The target is a DUF6894 domain-containing protein from Microvirga: MAHCYFDVLNGKQVMRDDEGSEFDSLDTAVQGVARSAAEIGTDRLAKSDTSHVVIVVRDEQDQRACTVTASMKIDWHDQSPQTYHLWSA

Our starting binder is a nanobody: EVQLVESGGGLVQPGGSLRLSCAASGYTGLFAYMGWYRQAPGKGREFVAAISLFRDTNYADSVKGRFTISRDNSKNTVYLQMNSLRAEDTAVYYCAARLLSDTSRLYWGQGTQVTVSS

Computed backbone of the complex, before any changes:
């Protein structure tokens, strides 16, 4: 059993979790928040070519146990006919 | 225990406006998403709008340009400003929220009635 807190970093702002939640383990807490970070990041990609989501997991001793970072970007490439190849066929 | 409490529903004429609020109680942590669904009599529950912790918004096509979702993270409160209301917007509006730490669970409010009628 672990009581964990999740602080969200947004540039210079920190959204601090003062309540926390109970989990079977720290790993269970980290896996859950990692999925949330990925989900939020995916939604941000729908509106931009980049996303960056950072969540800090704190334990009951107010220690940073880990940082979950979800970063995604879309790199568009030139699609001119001169760059199109059939060499794998 | 997480409880979502809606307010702001009522009777309004076509073309009018209402503002819905939903506050989380029994929980002061963070919600990854807060949003609104609605259910008209005899129909299924349908998505209306959602807002992420970073305030990215998503709307059903039927409400785009008329409804605006916002949130106050310090109060764990989500709002729905409904403008240019139509008879087809008549429904029970449900607040929904998902914890940052648990993507498998969606919490629901008890609903607030919105009636658009002459």
């Amino acid at each position: 059993m672990a009581h964990c807190y999740f602080d969200v970093l947004n540039g210079k702002q920190v959204m601090r979790d003062d309540e926390g939640s109970e989990f079977d383990s720290l790993d269970t807490a980290v896996q859950g928040v990692a999925r949330s970070a990925a989900e939020i990041g995916t939604d941000r990609l729908a509106k931009s070519d980049t996303s960056h989501v950072v969540i800090v997991v704190r334990d009951e001793q107010d220690q940073r146990a880990c940082t979950v970072t979800a970063s995604m970007k879309i790199d568009w490439h030139d699609q001119s006919p001169q760059t199109y190849h059939l060499w794998s066929a | 225990e997480v409880q979502l409490v809606e307010s702001g529903g009522g009777l309004v004429q076509p073309g009018g406006s209402l503002r819905l609020s939903c506050a989380a109680s029994g929980y002061t942590g963070l919600f990854a998403y807060m949003g609104w669904y609605r259910q008209a009599p005899g129909k299924g529950r349908e998505f209306v709008a959602a807002i992420s912790l970073f305030r990215d918004t998503n709307y059903a096509d039927s409400v785009k340009g008329r409804f605006t979702i916002s949130r106050d993270n310090s109060k764990n409160t989500v709002y729905l400003q409904m403008n240019s209301l139509r008879a087809e917007d008549t429904a029970v509006y449900y607040c929904a929220a998902r914890l940052l730490s648990d993507t498998s669970r969606l919490y629901w409010g008890q609903g607030t009635q919105v009636t658009v009628s002459s």

We number each chain sequentially, without an antibody scheme. Every structure and outcome here comes from computed predictions, not from measurements.

The site spans the target's strands, a helix and a loop. The strands offer hydrophobic F6, V8, M15, F23, V53 and I55. The helix presents S36, I40 and the charged E39, D43, R44 and K47, while the loop carries acidic D17, D18 and E19. The binder's CDR1 reaches from that loop to the helix, and CDR2 and CDR3 each touch both helix and strands.

Each mutant is built on the best design so far, which we call the reference, and compared with it. All swaps are in the binder.

## F54H

We begin in CDR2 with F54H, and predicted affinity falls sharply. The phenylalanine lies against the target's V8, N10, M15, I40, R44 and V53, whereas the histidine mutant cannot be placed reliably. A polar ring probably suits this largely greasy patch poorly.

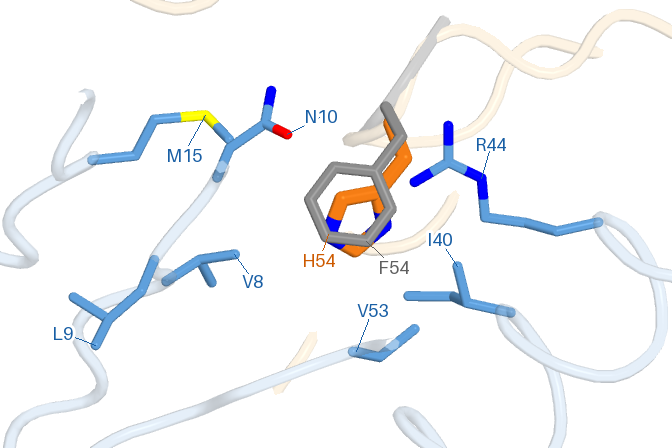
F54H overlaid on the earlier pose, with the old side chain gray, the new one orange, and target residues including V8, I40 and R44 blue. Throughout, dashed lines are the polar contacts of just the one model drawn; only those that persist from model to model count as bonds in the text.

## Y27W

Y27W, in CDR1, leaves predicted affinity about level, so tyrosine stays. Either ring rests on the target's E19, and the larger one finds no new partner. Elsewhere, binder F54 loses target M15, and binder L100 loses target V33.

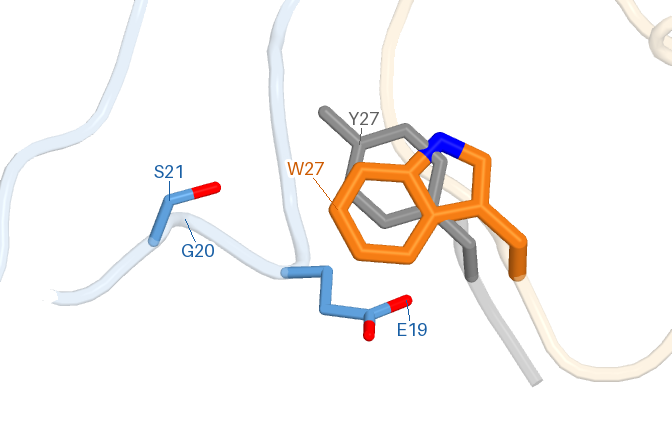
Y27W beside target E19, G20 and S21.

## G29L

G29L is predicted to diminish binding greatly. This CDR1 glycine only grazes target D17 and E19, and with leucine the binding mode becomes uncertain. Perhaps there is no room for a side chain, or the loop needs glycine's flexibility.

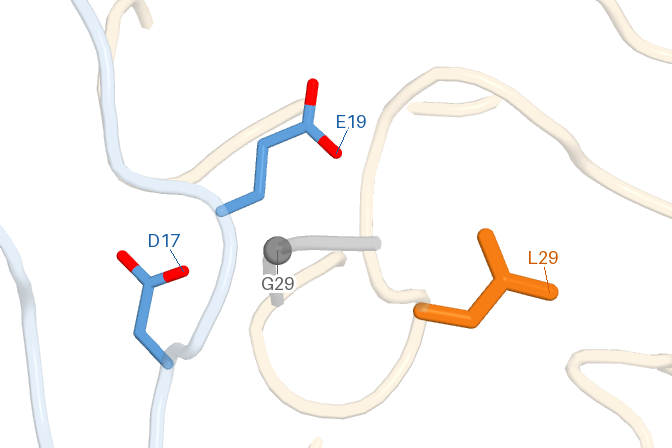
G29L on the earlier pose, near target D17 and E19.

## T57S/S101V

Together, T57S/S101V make little difference to predicted binding, and we keep neither. In CDR2, position 57 hydrogen-bonds to target K47 through its backbone, which serine preserves. In CDR3, valine meets the same target rings as serine, F6 and F23.

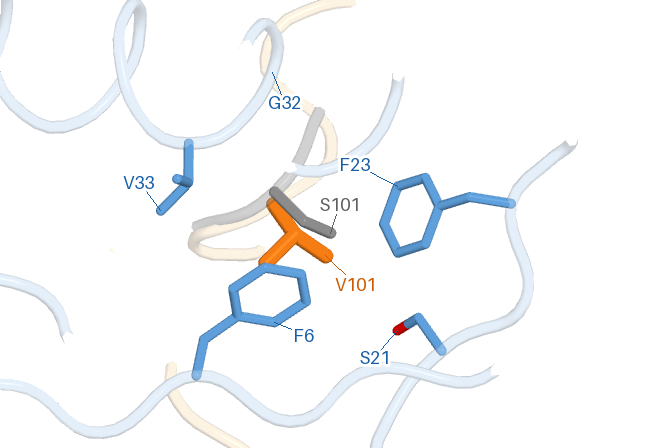
S101V with target F6, S21 and F23.

## R98P/T103K

The CDR3 pair R98P/T103K is expected to reduce affinity. In the reference, R98 forms a salt bridge with target E39, and T103 leans on target R35 and S36. The mutant has no dependable pose. Proline cannot make that bridge, and lysine brings like charge near the target's R35, so either could be responsible.

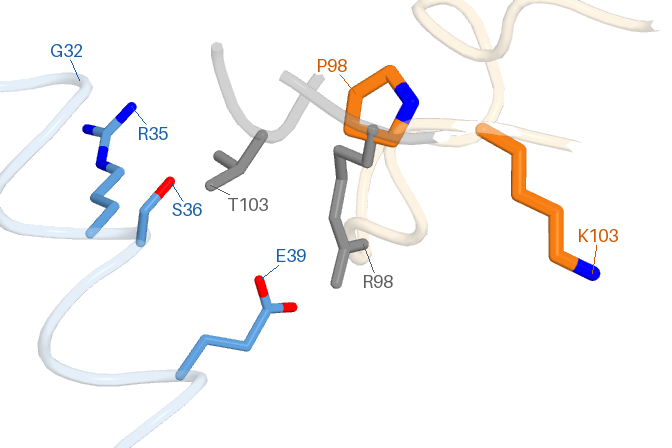
R98P/T103K on the earlier pose, with target R35, S36 and E39.

## D56S/S101T

With D56S/S101T, predicted affinity falls steeply. No clear arrangement emerges, but serine removes the charge that pairs CDR2's D56 with target R44. Threonine may also sit less well than serine against target F6 and F23. The lost salt bridge is a plausible cause, though this pair cannot separate the two effects.

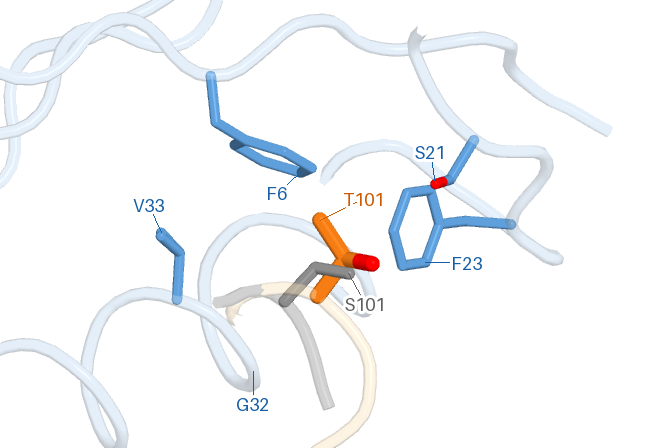
S101T on the earlier pose, near target F6 and F23.

## L100F

Back in CDR3, L100F is predicted to weaken binding. The leucine tucks against target V33 and I55, between helix and strand, while its backbone hydrogen-bonds to target S36. With phenylalanine we get no trustworthy placement. The swap keeps the hydrophobic character, so the likely difficulty is the size or shape of the ring.

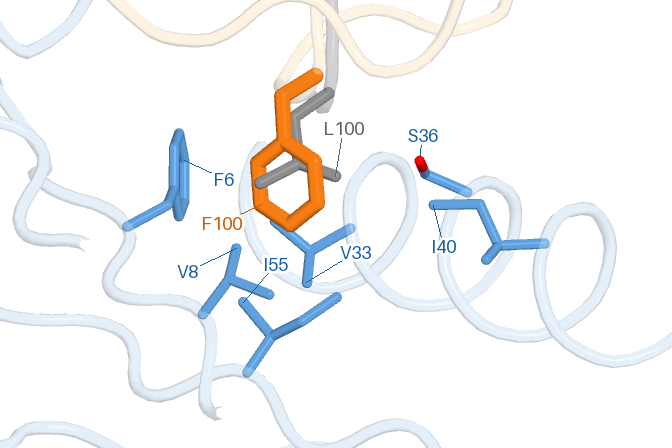
L100F among target F6, V33, S36 and I55.

## S101H

S101H is predicted to strengthen binding and becomes the reference. In CDR3, histidine keeps serine's contacts with target F6 and F23, and also touches and hydrogen-bonds to target S21. A polar ring plausibly suits this mix of aromatics and a hydroxyl. The gain comes although binder F54 and L100 let go of target M15 and V33, respectively.

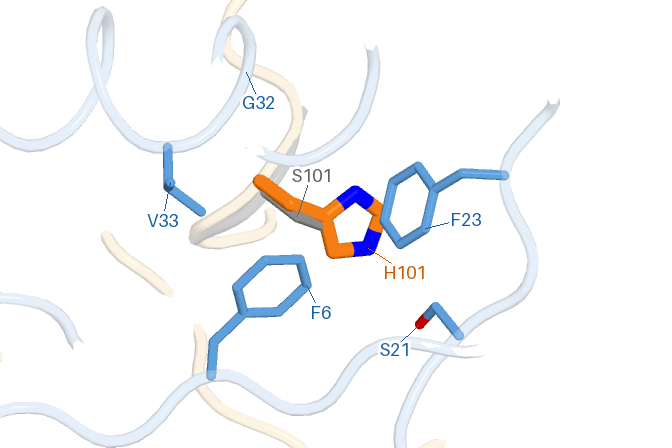
S101H beside target F6, S21 and F23.

## L30E

In CDR1, L30E is expected to reduce affinity by a wide margin. Leucine covers target V8 and M15 on the strands, and the glutamate mutant settles into no reliable position. A carboxylate there would probably have to shed water without finding a charged partner in return.

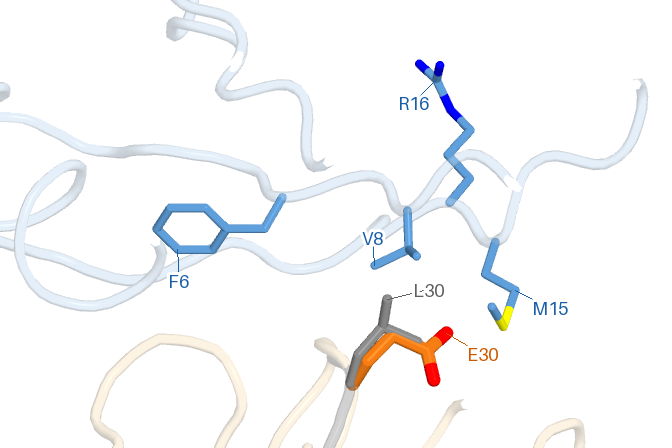
L30E on the earlier pose, with target V8, M15 and R16.

## L30Y/L53F

Predicted affinity falls with L30Y/L53F. Both leucines, one in CDR1 and one in CDR2, rest on target V8 and M15. Phenylalanine at 53 keeps these partners, but tyrosine at 30 leaves V8, lying on target M15 and D17 and hydrogen-bonding to the backbone of target R16.

Binder T28 also loses its backbone hydrogen bond to target E19, and binder T103 trades contact with target R35 for a hydrogen bond to target E39. The new bonds apparently do not repay the disturbance, though we cannot blame either swap alone.

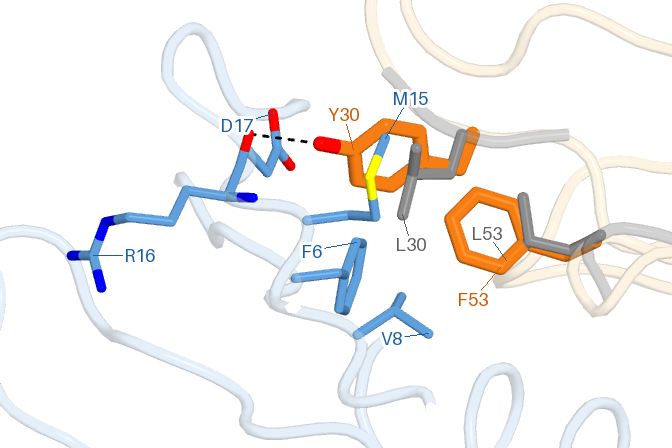
L30Y/L53F with target V8, M15, R16 and D17.

## L100Y

L100Y is predicted to diminish binding severely. In the reference, this CDR3 leucine touches target I55 and holds target S36 through its backbone, while the mutant's pose is too uncertain to read. A second aromatic now fares poorly here, which suggests limited room, and burying a hydroxyl may add to the cost.

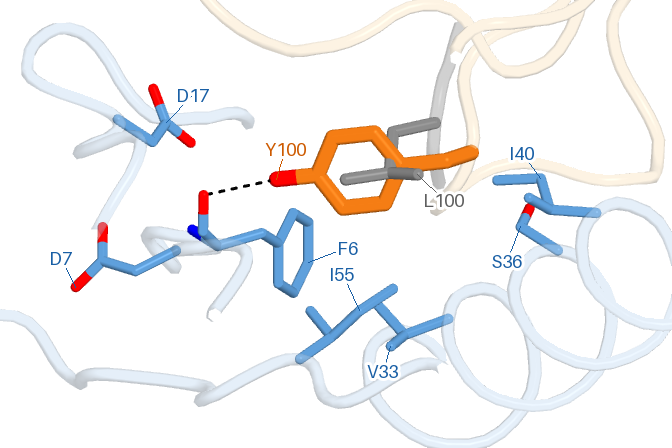
L100Y near target F6, S36, I40 and I55.

## T28R/T103V

With T28R/T103V, predicted affinity rises, and both swaps join S101H in the reference. In CDR1, arginine gives up threonine's side-chain hydrogen bond to target E19, but keeps the backbone one and lies against that glutamate. Positive charge may suit the acidic loop, although no salt bridge appears.

In CDR3, valine retains target R35 and S36 and adds E39, while binder L100 picks up target V8. Either swap, or both, could account for the gain.

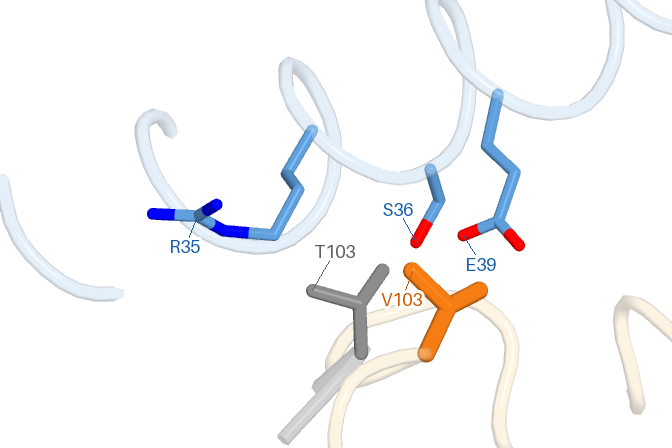
T103V against target R35, S36 and E39.

## F54L

Returning to CDR2, F54L is expected to enhance affinity, and we carry it forward. Leucine keeps target N10, I40 and R44 but no longer reaches V8 or V53, so its own contacts do not explain the result. Across the interface, binder H101 regains its contact and hydrogen bond with target S21, which had slipped in the previous reference. The smaller hydrophobe may let the whole binder sit more comfortably.

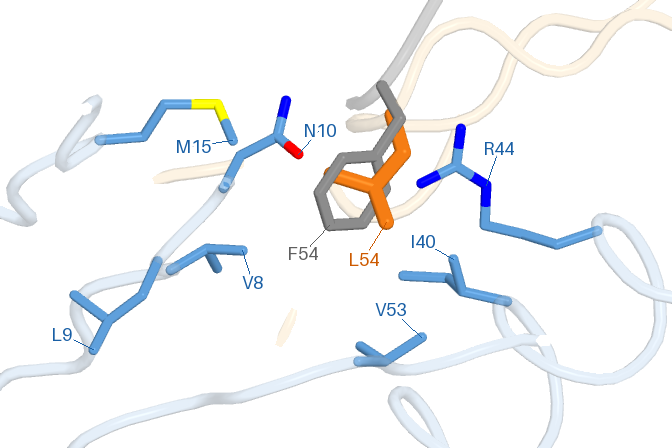
F54L with target V8, N10, I40, R44 and V53.

## L54V

L54V, at the same position, is predicted to weaken binding, so leucine stays. Valine holds on to target R44 alone, losing N10 and I40. Being one carbon shorter, it probably cannot span the gap between the target's helix and strand.

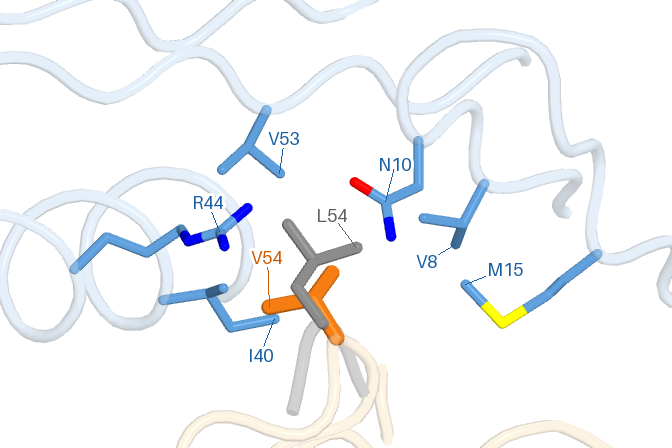
L54V near target N10, I40 and R44.

## Y27F

Predicted affinity hardly moves with Y27F, and the reference is unchanged. Without its hydroxyl, the CDR1 ring leaves target E19 and only brushes target G20 and S21. Binder H101 also loses its contact and hydrogen bond with S21, a caution against giving that one bond too much weight.

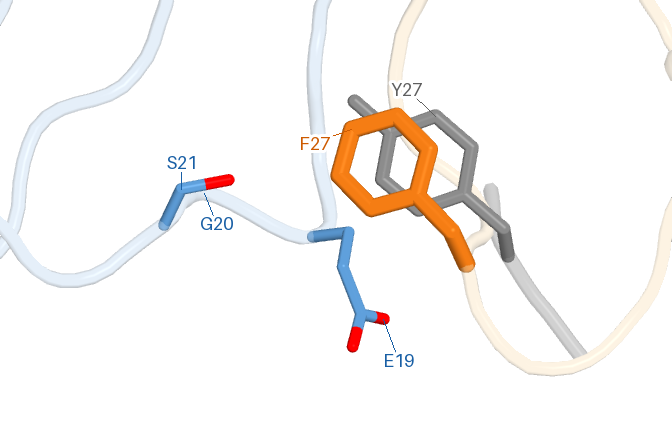
Y27F beside target E19, G20 and S21.

## H101T

The CDR3 swap H101T is expected to reduce affinity. Threonine still meets target F6 and F23, but it neither touches nor hydrogen-bonds to target S21, and binder L100 loses target V8. Serine, valine and threonine all stop at the two phenylalanines, so histidine's advantage may lie in its longer reach and broader surface.

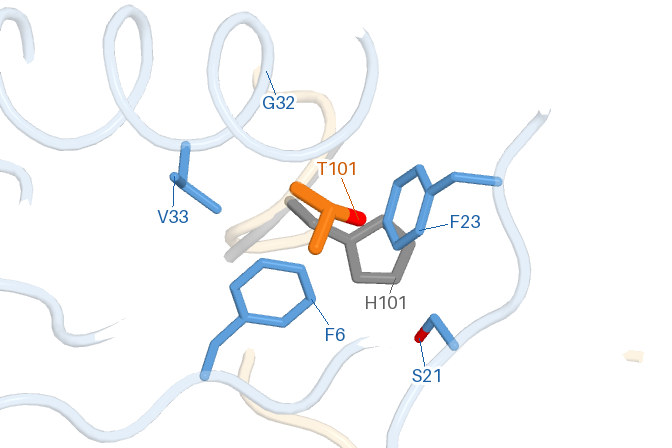
H101T with target F6, S21 and F23.

## G26L

G26L is predicted to boost binding and gives us a new reference. The CDR1 glycine has no lasting contact with the target, and leucine merely skims target E19. Two residues along, however, binder R28 gains a backbone-to-backbone hydrogen bond with target D18. The effect is probably indirect, with leucine favoring a loop shape that lines up the two chains.

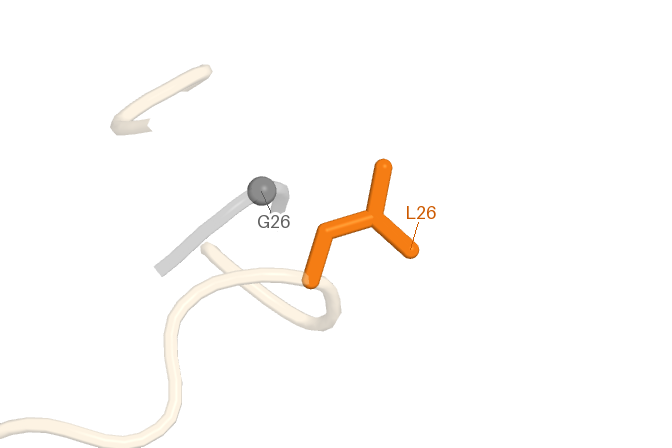
G26L, with no target residue near enough to be drawn.

## L30F/L100I

With L30F/L100I, predicted affinity falls a long way. In CDR1, phenylalanine keeps target V8 and M15 and extends to target R16 and D17. In CDR3, isoleucine keeps target F6, I55 and the backbone bond to S36, but loses V8.

Meanwhile, binder R28 loses its contact with target D18 and its backbone bonds to both D18 and E19. This echoes the mutant with tyrosine at 30, so a ring there may push CDR1 off the acidic loop, although neither mutant isolates that swap.

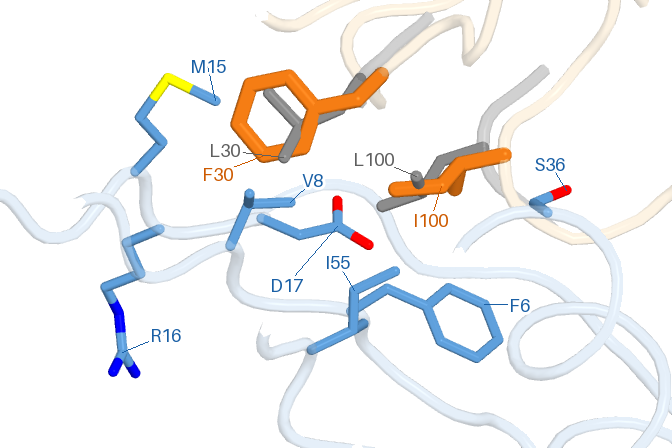
L30F/L100I among target F6, V8, M15, D17 and I55.

## What the target asks for

The best design carries G26L/T28R/F54L/S101H/T103V. Its interface is modelled with confidence, and its predicted binding is far stronger than that of the starting nanobody.

Here is its sequence: EVQLVESGGGLVQPGGSLRLSCAASLYRGLFAYMGWYRQAPGKGREFVAAISLLRDTNYADSVKGRFTISRDNSKNTVYLQMNSLRAEDTAVYYCAARLLHDVSRLYWGQGTQVTVSS

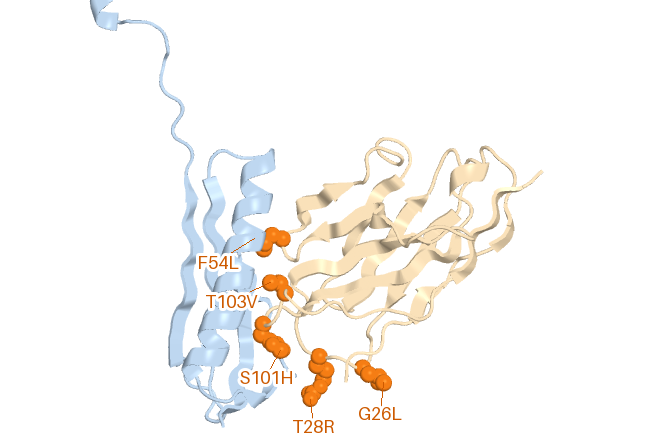
The final complex, with the target pale blue, the binder pale orange, and the side chains that differ from the start as orange spheres.

The predictions favor a core of medium-sized aliphatic side chains. Binder L30 and L53 cover target V8 and M15, L54 spans target N10, I40 and R44, and L100 fits against target F6, V8 and I55. Beside them, histidine is the best residue tried at 101, reaching target S21 as well as F6 and F23.

Along the helix, the favored design keeps its polar partners: binder Y33 with target D43, D56 with target R44, T57 with target K47, and R98 with target E39. None of these is tested alone. At the acidic loop, the predictions favor backbone hydrogen bonds from binder position 28, apparently helped by leucine at 26. Arginine at 28 and valine at 103 are supported as a pair, and position 27 accepts each aromatic tried.

As for what to avoid, the predictions argue against putting charge or polarity into the core at 30 or 54, shortening 54 to valine, placing an aromatic ring at 100, or adding bulk at glycine 29. Less directly, they also disfavor rings at 30 and giving up the salt bridges at 56 and 98.